# A nanobody against dynein light chain roadblock-type 2

The target is dynein light chain roadblock-type 2 from Sciaridae.

Target sequence: MANKTIREQREYIEECIRLIMQKKDVSDALVIDLNGYPMKSTMSDELTLRHIGLYGQVIDKARFMLTQLDPNDEITFMRIRSKNHEVIITPDDKCIFLVIQNPRSEDRL

Starting nanobody, numbered sequentially along the chain: QVQLVESGGGLVQVGGSLRLSCVVSGSNFAGAFVGWYRQAPGKRREMVADILPDGTTYYAGSVKGRFTISRDNAKKTSYLQMNNVKPEDTGVYYCRLIRFGDYWGQGTQVTVSS

Predicted complex (target, then binder):
């Protein structure tokens, strides 16, 4: 299987973000490389770095937790739902997708 | 570009000692979770020891008191000191690093002989 070029990888990520941002209640999306640098973000630089720092620790700890229970398992995605937000974290081969959703207006209570 | 290279494996007699090393390049080692895992022929990979960024350690019950995991952040190296080894410790030992990504080394063979 031929490897994707850097241009093809960037185009893939940009298309993924475009599709994600079309979904209902999505407020932001962020793609993080495996060195912890942002590849693409819909947020300000300050918010982007905060999310990377905080959610990076969450995914690292979650992977560690699986090691304690089943080292032959892996995370395919995580969902964290709070009163006002839902964050979906999806590891991919070379990056991590982080999607932030706000609940529907009727569900914002 | 993250690379993990294990070394120090080999043949060791029952009751003996061996020290494994894992040198990491291309990552923020100080902030990473580091672990050692092993796989015996025909068996699933199992956790041996983990060391967190803050130095907290966890051990499998079968090795507790005999094995010690440590890290040297300046050298980007993790060590597994194996003391009082037993035949059931035989297997391929893998270093694992978790920092945004989840990385494994190629493994080093440990064989415990009587």
């Amino acid at each position: 299987m031929a490897n994707k070029t850097i241009r093809e990888q960037r185009e893939y990520i940009e298309e993924c973000i475009r599709l994600i941002m079309q979904k209902k209640d999505v407020s932001d999306a962020l793609v993080i490389d495996l060195n912890g640098y942002p590849m693409k973000s819909t947020m300000s630089d300050e918010l982007t770095l905060r999310h990377i720092g905080l959610y990076g620790q969450v995914i690292d700890k979650a992977r560690f937790m699986l090691t304690q229970l089943d080292p032959n398992d892996e995370i395919t995605f995580m969902r964290i739902r709070s009163k006002n937000h839902e964050v979906i974290i999806t590891p991919d081969d070379k990056c991590i997708f982080l999607v932030i959703q706000n609940p529907r207006s009727e569900d914002r209570l | 570009q993250v690379q993990l290279v294990e070394s120090g494996g080999g043949l060791v007699q029952v009751g003996g000692s061996l020290r494994l090393s894992c040198v990491v390049s291309g990552s923020n080692f100080a902030g990473a979770f580091v672990g050692w895992y092993r796989q015996a022929p025909g068996k699933r990979r199992e956790m041996v020891a983990d060391i967190l960024p803050d130095g907290t350690t966890y051990y499998a019950g079968s090795v507790k008191g005999r094995f010690t995991i440590s890290r040297d952040n300046a050298k980007k190296t993790s060590y597994l000191q194996m003391n009082n080894v037993k035949p059931e410790d035989t297997g391929v030992y893998y270093c694992r690093l978790i920092r945004f990504g989840d990385y494994w080394g190629q493994g080093t063979q440990v064989t415990v002989s009587s």

Nothing here has been assayed: the structures and all effects on binding are a model's predictions.

## The CDR loops and the target's helical face

Round 1 mutates the starting design with D102A, giving a better predicted binder. In CDR3, both Asp102 and its replacement alanine pack against the target's Arg63. The aspartate forms no salt bridge there, so removing it may spare the cost of partly burying a charge. The nanobody also loses hydrogen bonds from its Tyr37 to target Thr67 and from its Gly101 backbone to Arg63. D102A enters the baseline, the best design so far, on which each new round builds.

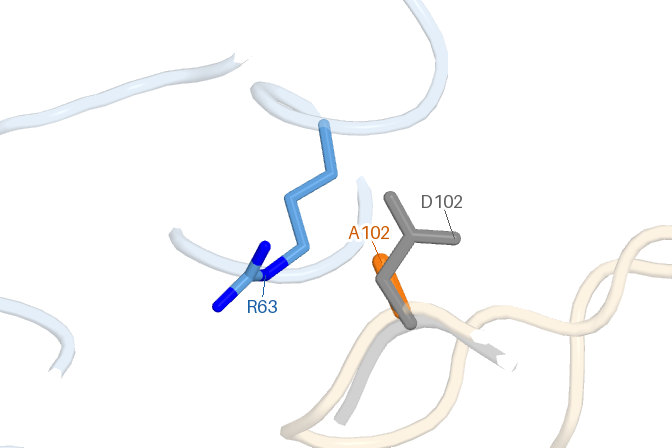
D102A beside target Arg63, with the old side chain gray, the new one orange and the target's residues blue. Each close-up shows one of several predicted models, with close polar atoms joined by dashes; some don't hold up in repeat predictions, and the text doesn't count them.

Round 2 combines F33I, Y58I and R99V, which are expected to hurt greatly. In the baseline, Phe33 of CDR1 lies against the target's Asp60, Lys61 and Phe64, Tyr58 of CDR2 also meets Phe64, and Arg99 of CDR3 forms a salt bridge with Asp60. The variant gives up both rings and the charge, and cannot be placed reliably on the target.

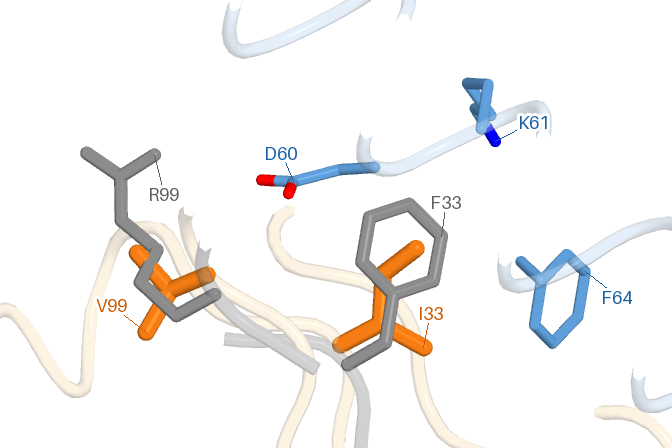
F33I and R99V with target Asp60, Lys61 and Phe64.

With F33Y and D50E in round 3, the modelled interface improves. Tyr33 keeps the phenylalanine's contacts. In CDR2, Glu50 retains the aspartate's packing on target Phe64 and hydrogen bond to Gln68, and the longer side chain now packs against Gln68 too. The nanobody's Arg96 gains a salt bridge to target Glu74. Either mutation could be responsible, and both join the baseline.

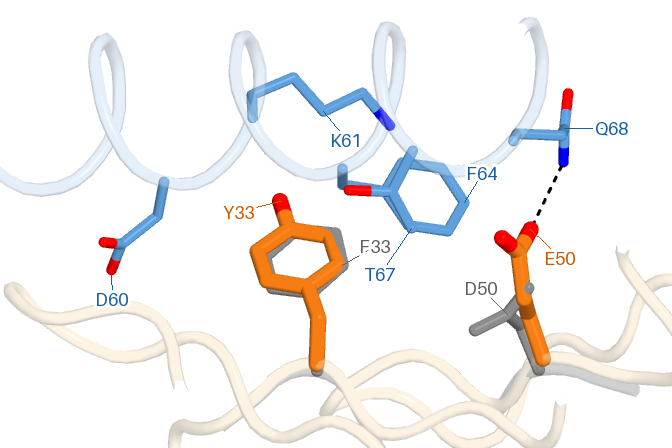
F33Y and D50E with target Asp60, Lys61, Phe64, Thr67 and Gln68.

Round 4 tests Y103R alone, and the result is far inferior by the score. Old and new side chains only graze the target's Leu34. The visible loss is at the nanobody's Phe100, which sits among target Ile32, Leu34, Gly36, Ile52 and Gly56 but no longer reaches Asn35 and Ile96. Tyr103 may therefore help hold CDR3 in shape.

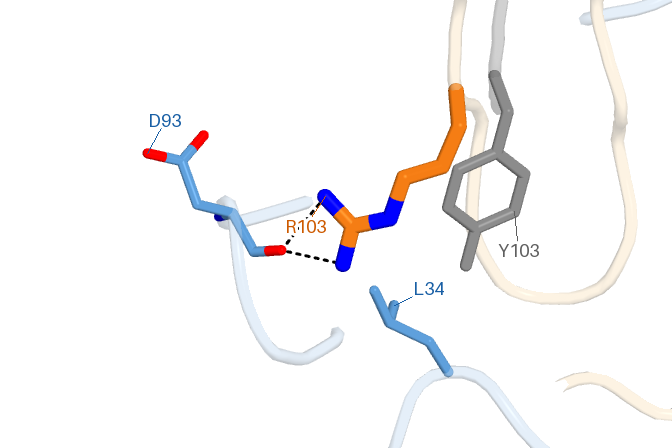
Y103R near target Leu34 and Asp93.

G26D, Y33F and L52F make a poorer predicted binder in round 5. Position 26 still just brushes the target's Asn35, and Phe33 keeps the tyrosine's partners. Phe52 adds target Lys61 to the leucine's contact with Phe64, but the nanobody's Tyr58 loses Phe64 and its Phe100 loses Asn35. The new ring may displace Tyr58, though no mutation is isolated.

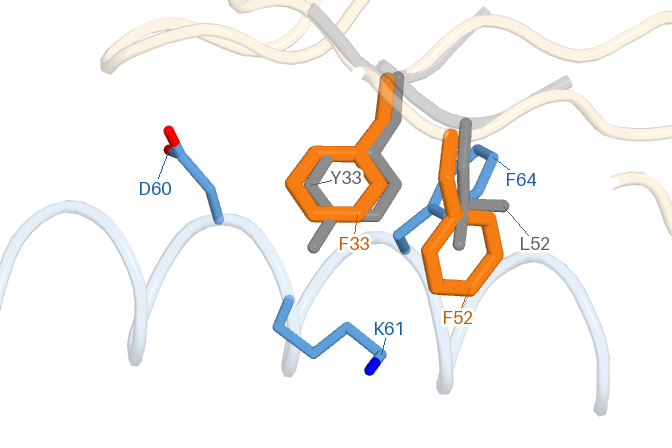
Y33F and L52F with target Asp60, Lys61 and Phe64.

## CDR3 and the residues around target Phe64

Round 6 introduces G26T and R96E, and the modelled interface deteriorates sharply. No dependable pose emerges. Gly26 is peripheral, whereas the baseline's Arg96 packs against and hydrogen-bonds to target Thr67 while pairing with Glu74. That makes the charge reversal the likelier cause, since it would set one glutamate against another.

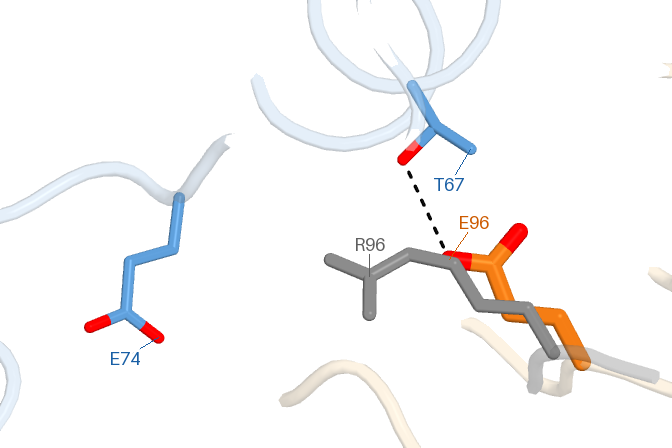
R96E with target Thr67 and Glu74.

In round 7, I98L, F100W and G101T together are expected to hurt badly. Leu98 keeps the isoleucine's contacts with target Arg63 and Phe64 but loses Asp60. Trp100 occupies the phenylalanine's pocket, gaining Ile59 and losing Asn35, while Thr101 presses on Leu34, which glycine only skims. The nanobody's Arg96 loses its Glu74 salt bridge and Thr67 packing, suggesting that the added bulk shifts the loop.

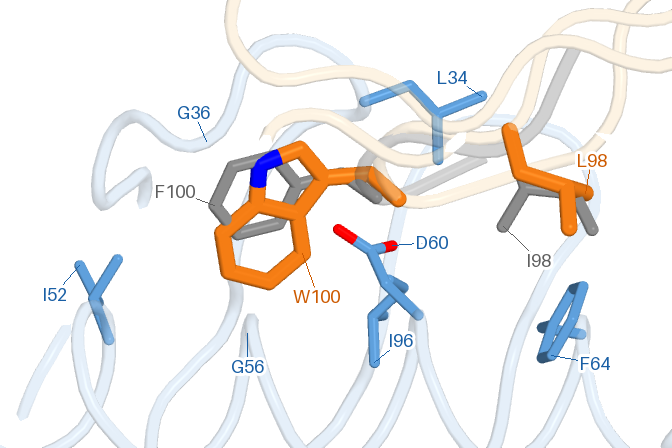
F100W and I98L with target Leu34, Gly36, Ile52, Gly56, Asp60, Phe64 and Ile96.

Round 8, with Y33N, Y58W and G101Y, yields a much poorer predicted binder that lacks a trustworthy pose. One ring beside target Phe64 is removed and another enlarged, while a third appears where glycine lies close to target Leu34 and Arg63. Any of these could spoil the fit.

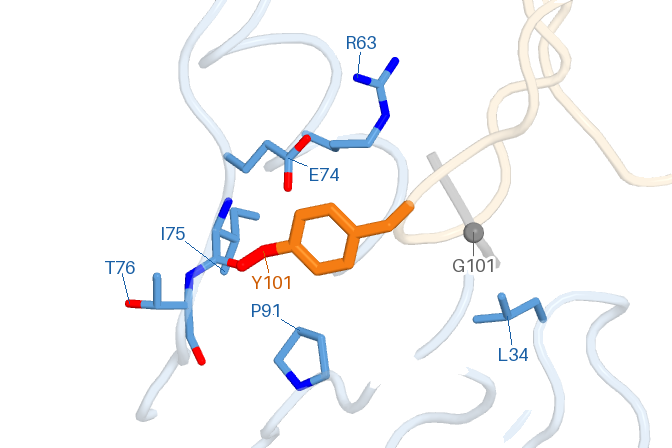
G101Y with target Leu34, Arg63, Glu74, Ile75, Thr76 and Pro91.

The round 9 pair, Y33F and Y58D, is far inferior by the score. Phe33 preserves the existing contacts, but Asp58 leaves target Phe64 and only grazes Gln68. The framework's Arg44 and Arg45 also let go of target Asn72. Since earlier baselines accommodate Phe33, suspicion falls mainly on the loss of the Tyr58 ring.

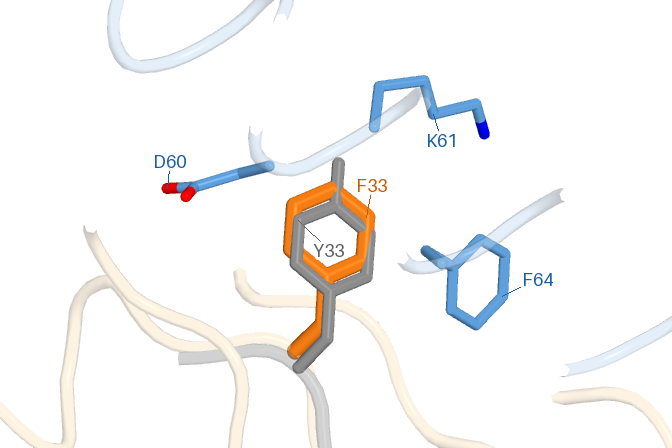
Y33F with target Asp60, Lys61 and Phe64.

Round 10 brings R96T and G101V, and the modelled interface deteriorates greatly. The short Thr96 holds neither of the arginine's partners, Thr67 and Glu74, while Val101 packs against target Leu34. The nanobody's Phe100 loses target Ile32, and the framework again releases Asn72. The new Leu34 contact seems insufficient compensation.

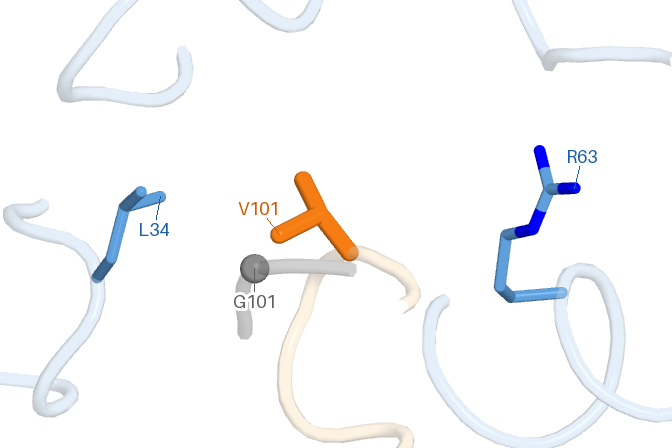
G101V with target Leu34 and Arg63.

Y33A, Y58S and R96K, in round 11, are expected to hurt severely. The complex cannot be modelled with confidence. Both rings on target Phe64 are gone, and lysine keeps arginine's charge without its branched hydrogen-bonding group. With so much changed, this round cannot tell us whether lysine alone would serve.

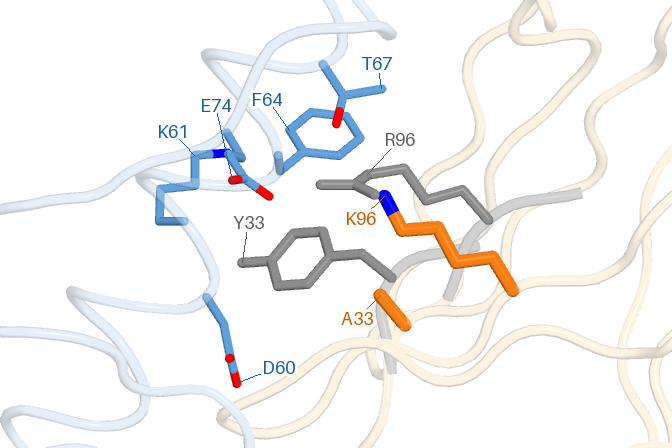
R96K and Y33A with target Asp60, Lys61, Phe64, Thr67 and Glu74.

Round 12 tries Y33V, L52W and G101W, producing a far poorer predicted binder. Its placement on the target is uncertain. Valine offers less surface than Tyr33 to target Asp60, Lys61 and Phe64, and the tryptophans may crowd spaces that leucine and glycine fit.

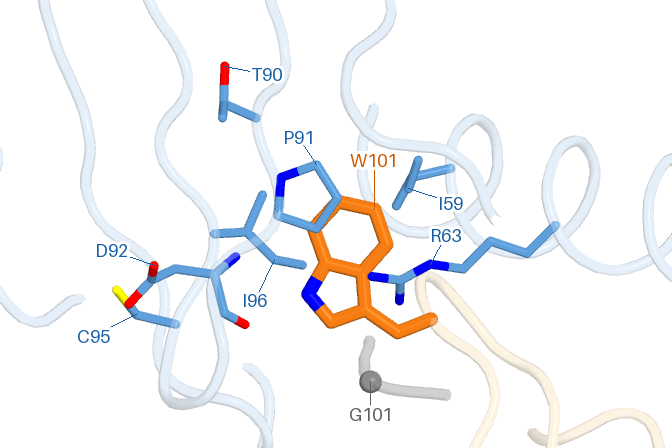
G101W laid onto the baseline's pose, with target Ile59, Arg63, Thr90, Pro91, Asp92, Cys95 and Ile96.

For L52M, R96T and A102Y in round 13, the design is greatly inferior by the score. Met52 meets target Phe64 as leucine does, but Thr96 again has no stable partner. Tyr102 trades alanine's packing on Arg63 for glancing contact with Arg63 and Thr67. New hydrogen bonds from the nanobody's Glu50 and Tyr103 apparently do not make up for the losses.

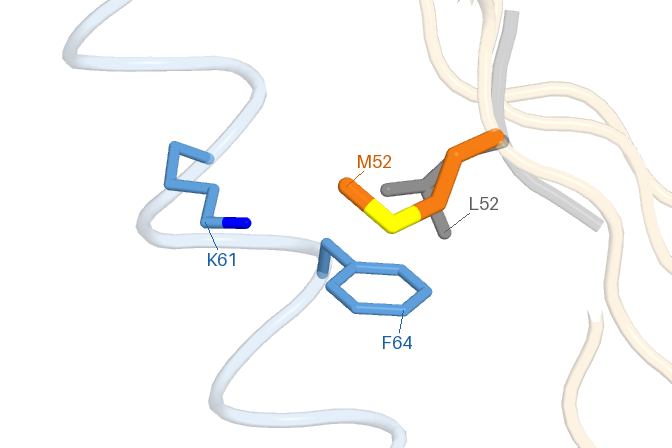
L52M with target Lys61 and Phe64.

Under R96D and G101F in round 14, the modelled interface deteriorates drastically. There is no reliable pose to inspect. A short acid replaces the arginine that reaches target Glu74, and a ring replaces the glycine beside Leu34, so lost pairing and crowding are both plausible causes.

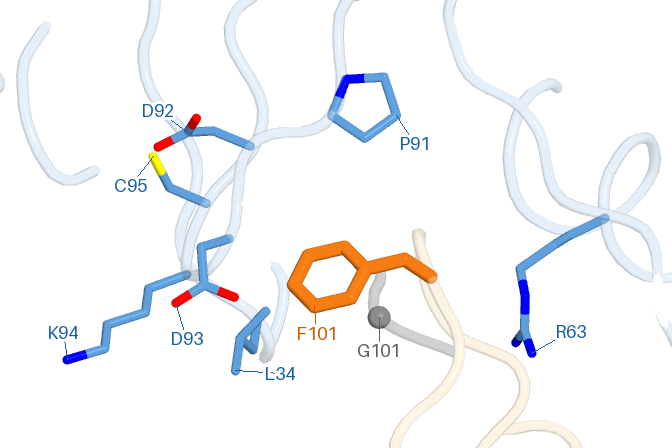
G101F with target Leu34, Arg63 and the stretch from Pro91 to Cys95.

## The CDR1 rim, CDR2 and the flanks of CDR3

Round 15 makes the single mutation N28F, which is expected to hurt. Asn28 of CDR1 has no persistent target contact, and phenylalanine only brushes the target's Asn35 and Tyr37. The nanobody's Arg99 swaps its Asp60 salt bridge for a hydrogen bond to the Asn35 backbone. An exposed ring may gain too little here to justify its bulk.

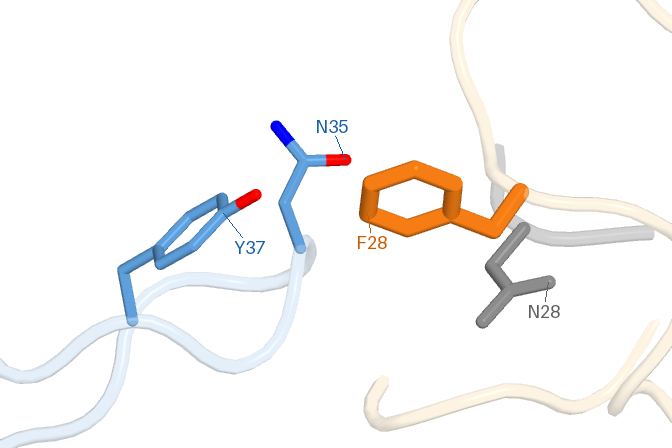
N28F near target Asn35 and Tyr37.

Round 16 combines E50Q, I98W and R99E into a much poorer predicted binder. No convincing pose is found. Gln50 removes the charge beside target Gln68, Trp98 may overfill the isoleucine's place among Asp60, Arg63 and Phe64, and Glu99 would face Asp60 with like charge.

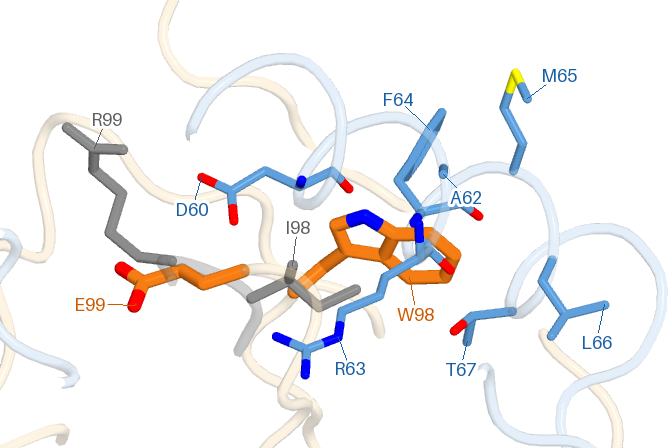
I98W and R99E laid onto the baseline's pose, with target Asp60 and the stretch from Ala62 to Thr67.

E50D and L52N leave round 17 about level by the score. Asp50 keeps the hydrogen bond to target Gln68 but stops packing against it, and Asn52 only skims Lys61 and Phe64. The nanobody loses the Arg96 salt bridge and Ala102's packing on Arg63. New contacts from its Tyr37 to Thr67 and Gln68, and from its Met47 to Gln68, may compensate. The baseline is unchanged.

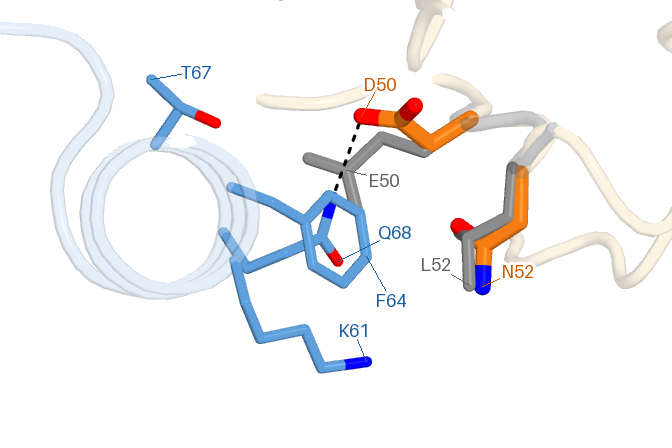
E50D and L52N with target Lys61, Phe64, Thr67 and Gln68.

With A102P alone in round 18, the modelled interface deteriorates heavily. Proline packs on target Arg63 as alanine does, while the nanobody's Tyr37 and Tyr103 gain hydrogen bonds and its Arg96 loses Glu74. Round 17 tolerates losing that salt bridge, so the contacts do not explain the drop. Proline's rigid backbone may strain CDR3.

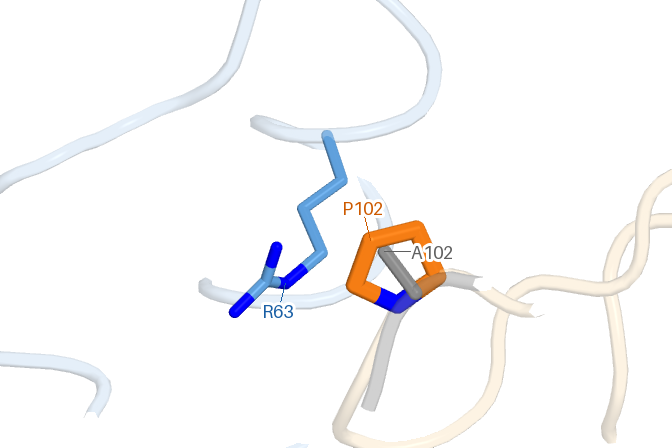
A102P beside target Arg63.

Round 19 applies N28V, A32S and L52D, and the variant is a better predicted binder. Nanobody positions 28 and 32 have no lasting target contact before or after. Asp52 keeps the leucine's packing on target Phe64, and its charge may suit nearby Lys61, although no salt bridge appears. The nanobody's Met47 gains packing on Gln68 and its Glu50 a hydrogen bond to that residue's backbone, while Arg99 loses Asp60. The credit cannot be divided, and all three mutations are kept.

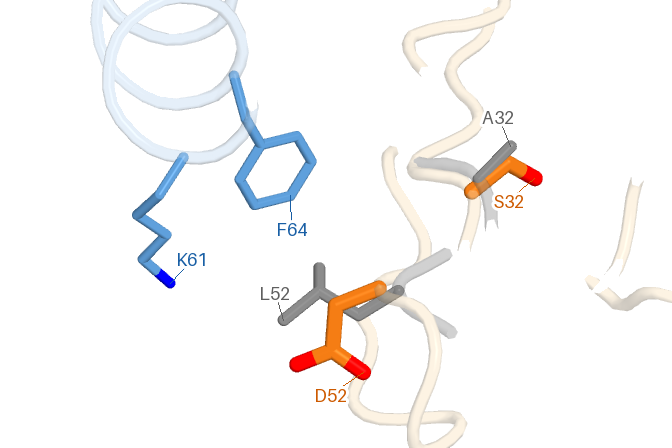
L52D and A32S with target Lys61 and Phe64.

## The whole interface

The best design overall comes from round 19 and carries N28V, A32S, F33Y, D50E, L52D and D102A. It is a far better predicted binder than the start, with a confidently modelled interface.

Final sequence: QVQLVESGGGLVQVGGSLRLSCVVSGSVFAGSYVGWYRQAPGKRREMVAEIDPDGTTYYAGSVKGRFTISRDNAKKTSYLQMNNVKPEDTGVYYCRLIRFGAYWGQGTQVTVSS

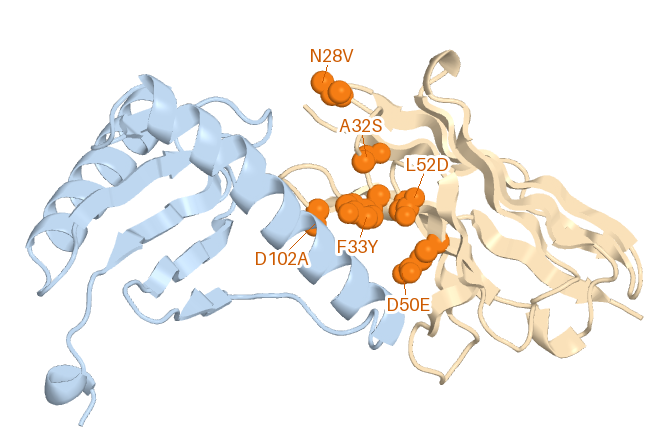
The final complex, with the target pale blue, the nanobody pale orange and side chains that differ from the start as orange spheres.

The predictions favor a nanobody that fills the target's hydrophobic pocket with Phe100, whose backbone hydrogen-bonds to Asp60 and Arg63, and that surrounds target Phe64 with Ile98 and aromatic rings at 33 and 58. They also favor an acid at 50 facing Gln68, and a long, positive Arg96 spanning Thr67 and Glu74. Position 52 accepts a small polar or acidic residue, and the Arg99 salt bridge appears dispensable. In the framework, Tyr37, Arg44, Arg45, Met47 and Trp104 hold the target's stretch from Thr67 to Glu74.

Within CDR3, the predictions favor glycine at 101, alanine at 102 and tyrosine at 103. Single mutations argue against proline at 102, arginine at 103 and phenylalanine at 28. Combined mutations, which are less conclusive, argue against replacing Arg96 or Tyr58, removing the ring at 33, or adding bulk at 52, 98, 100 or 101.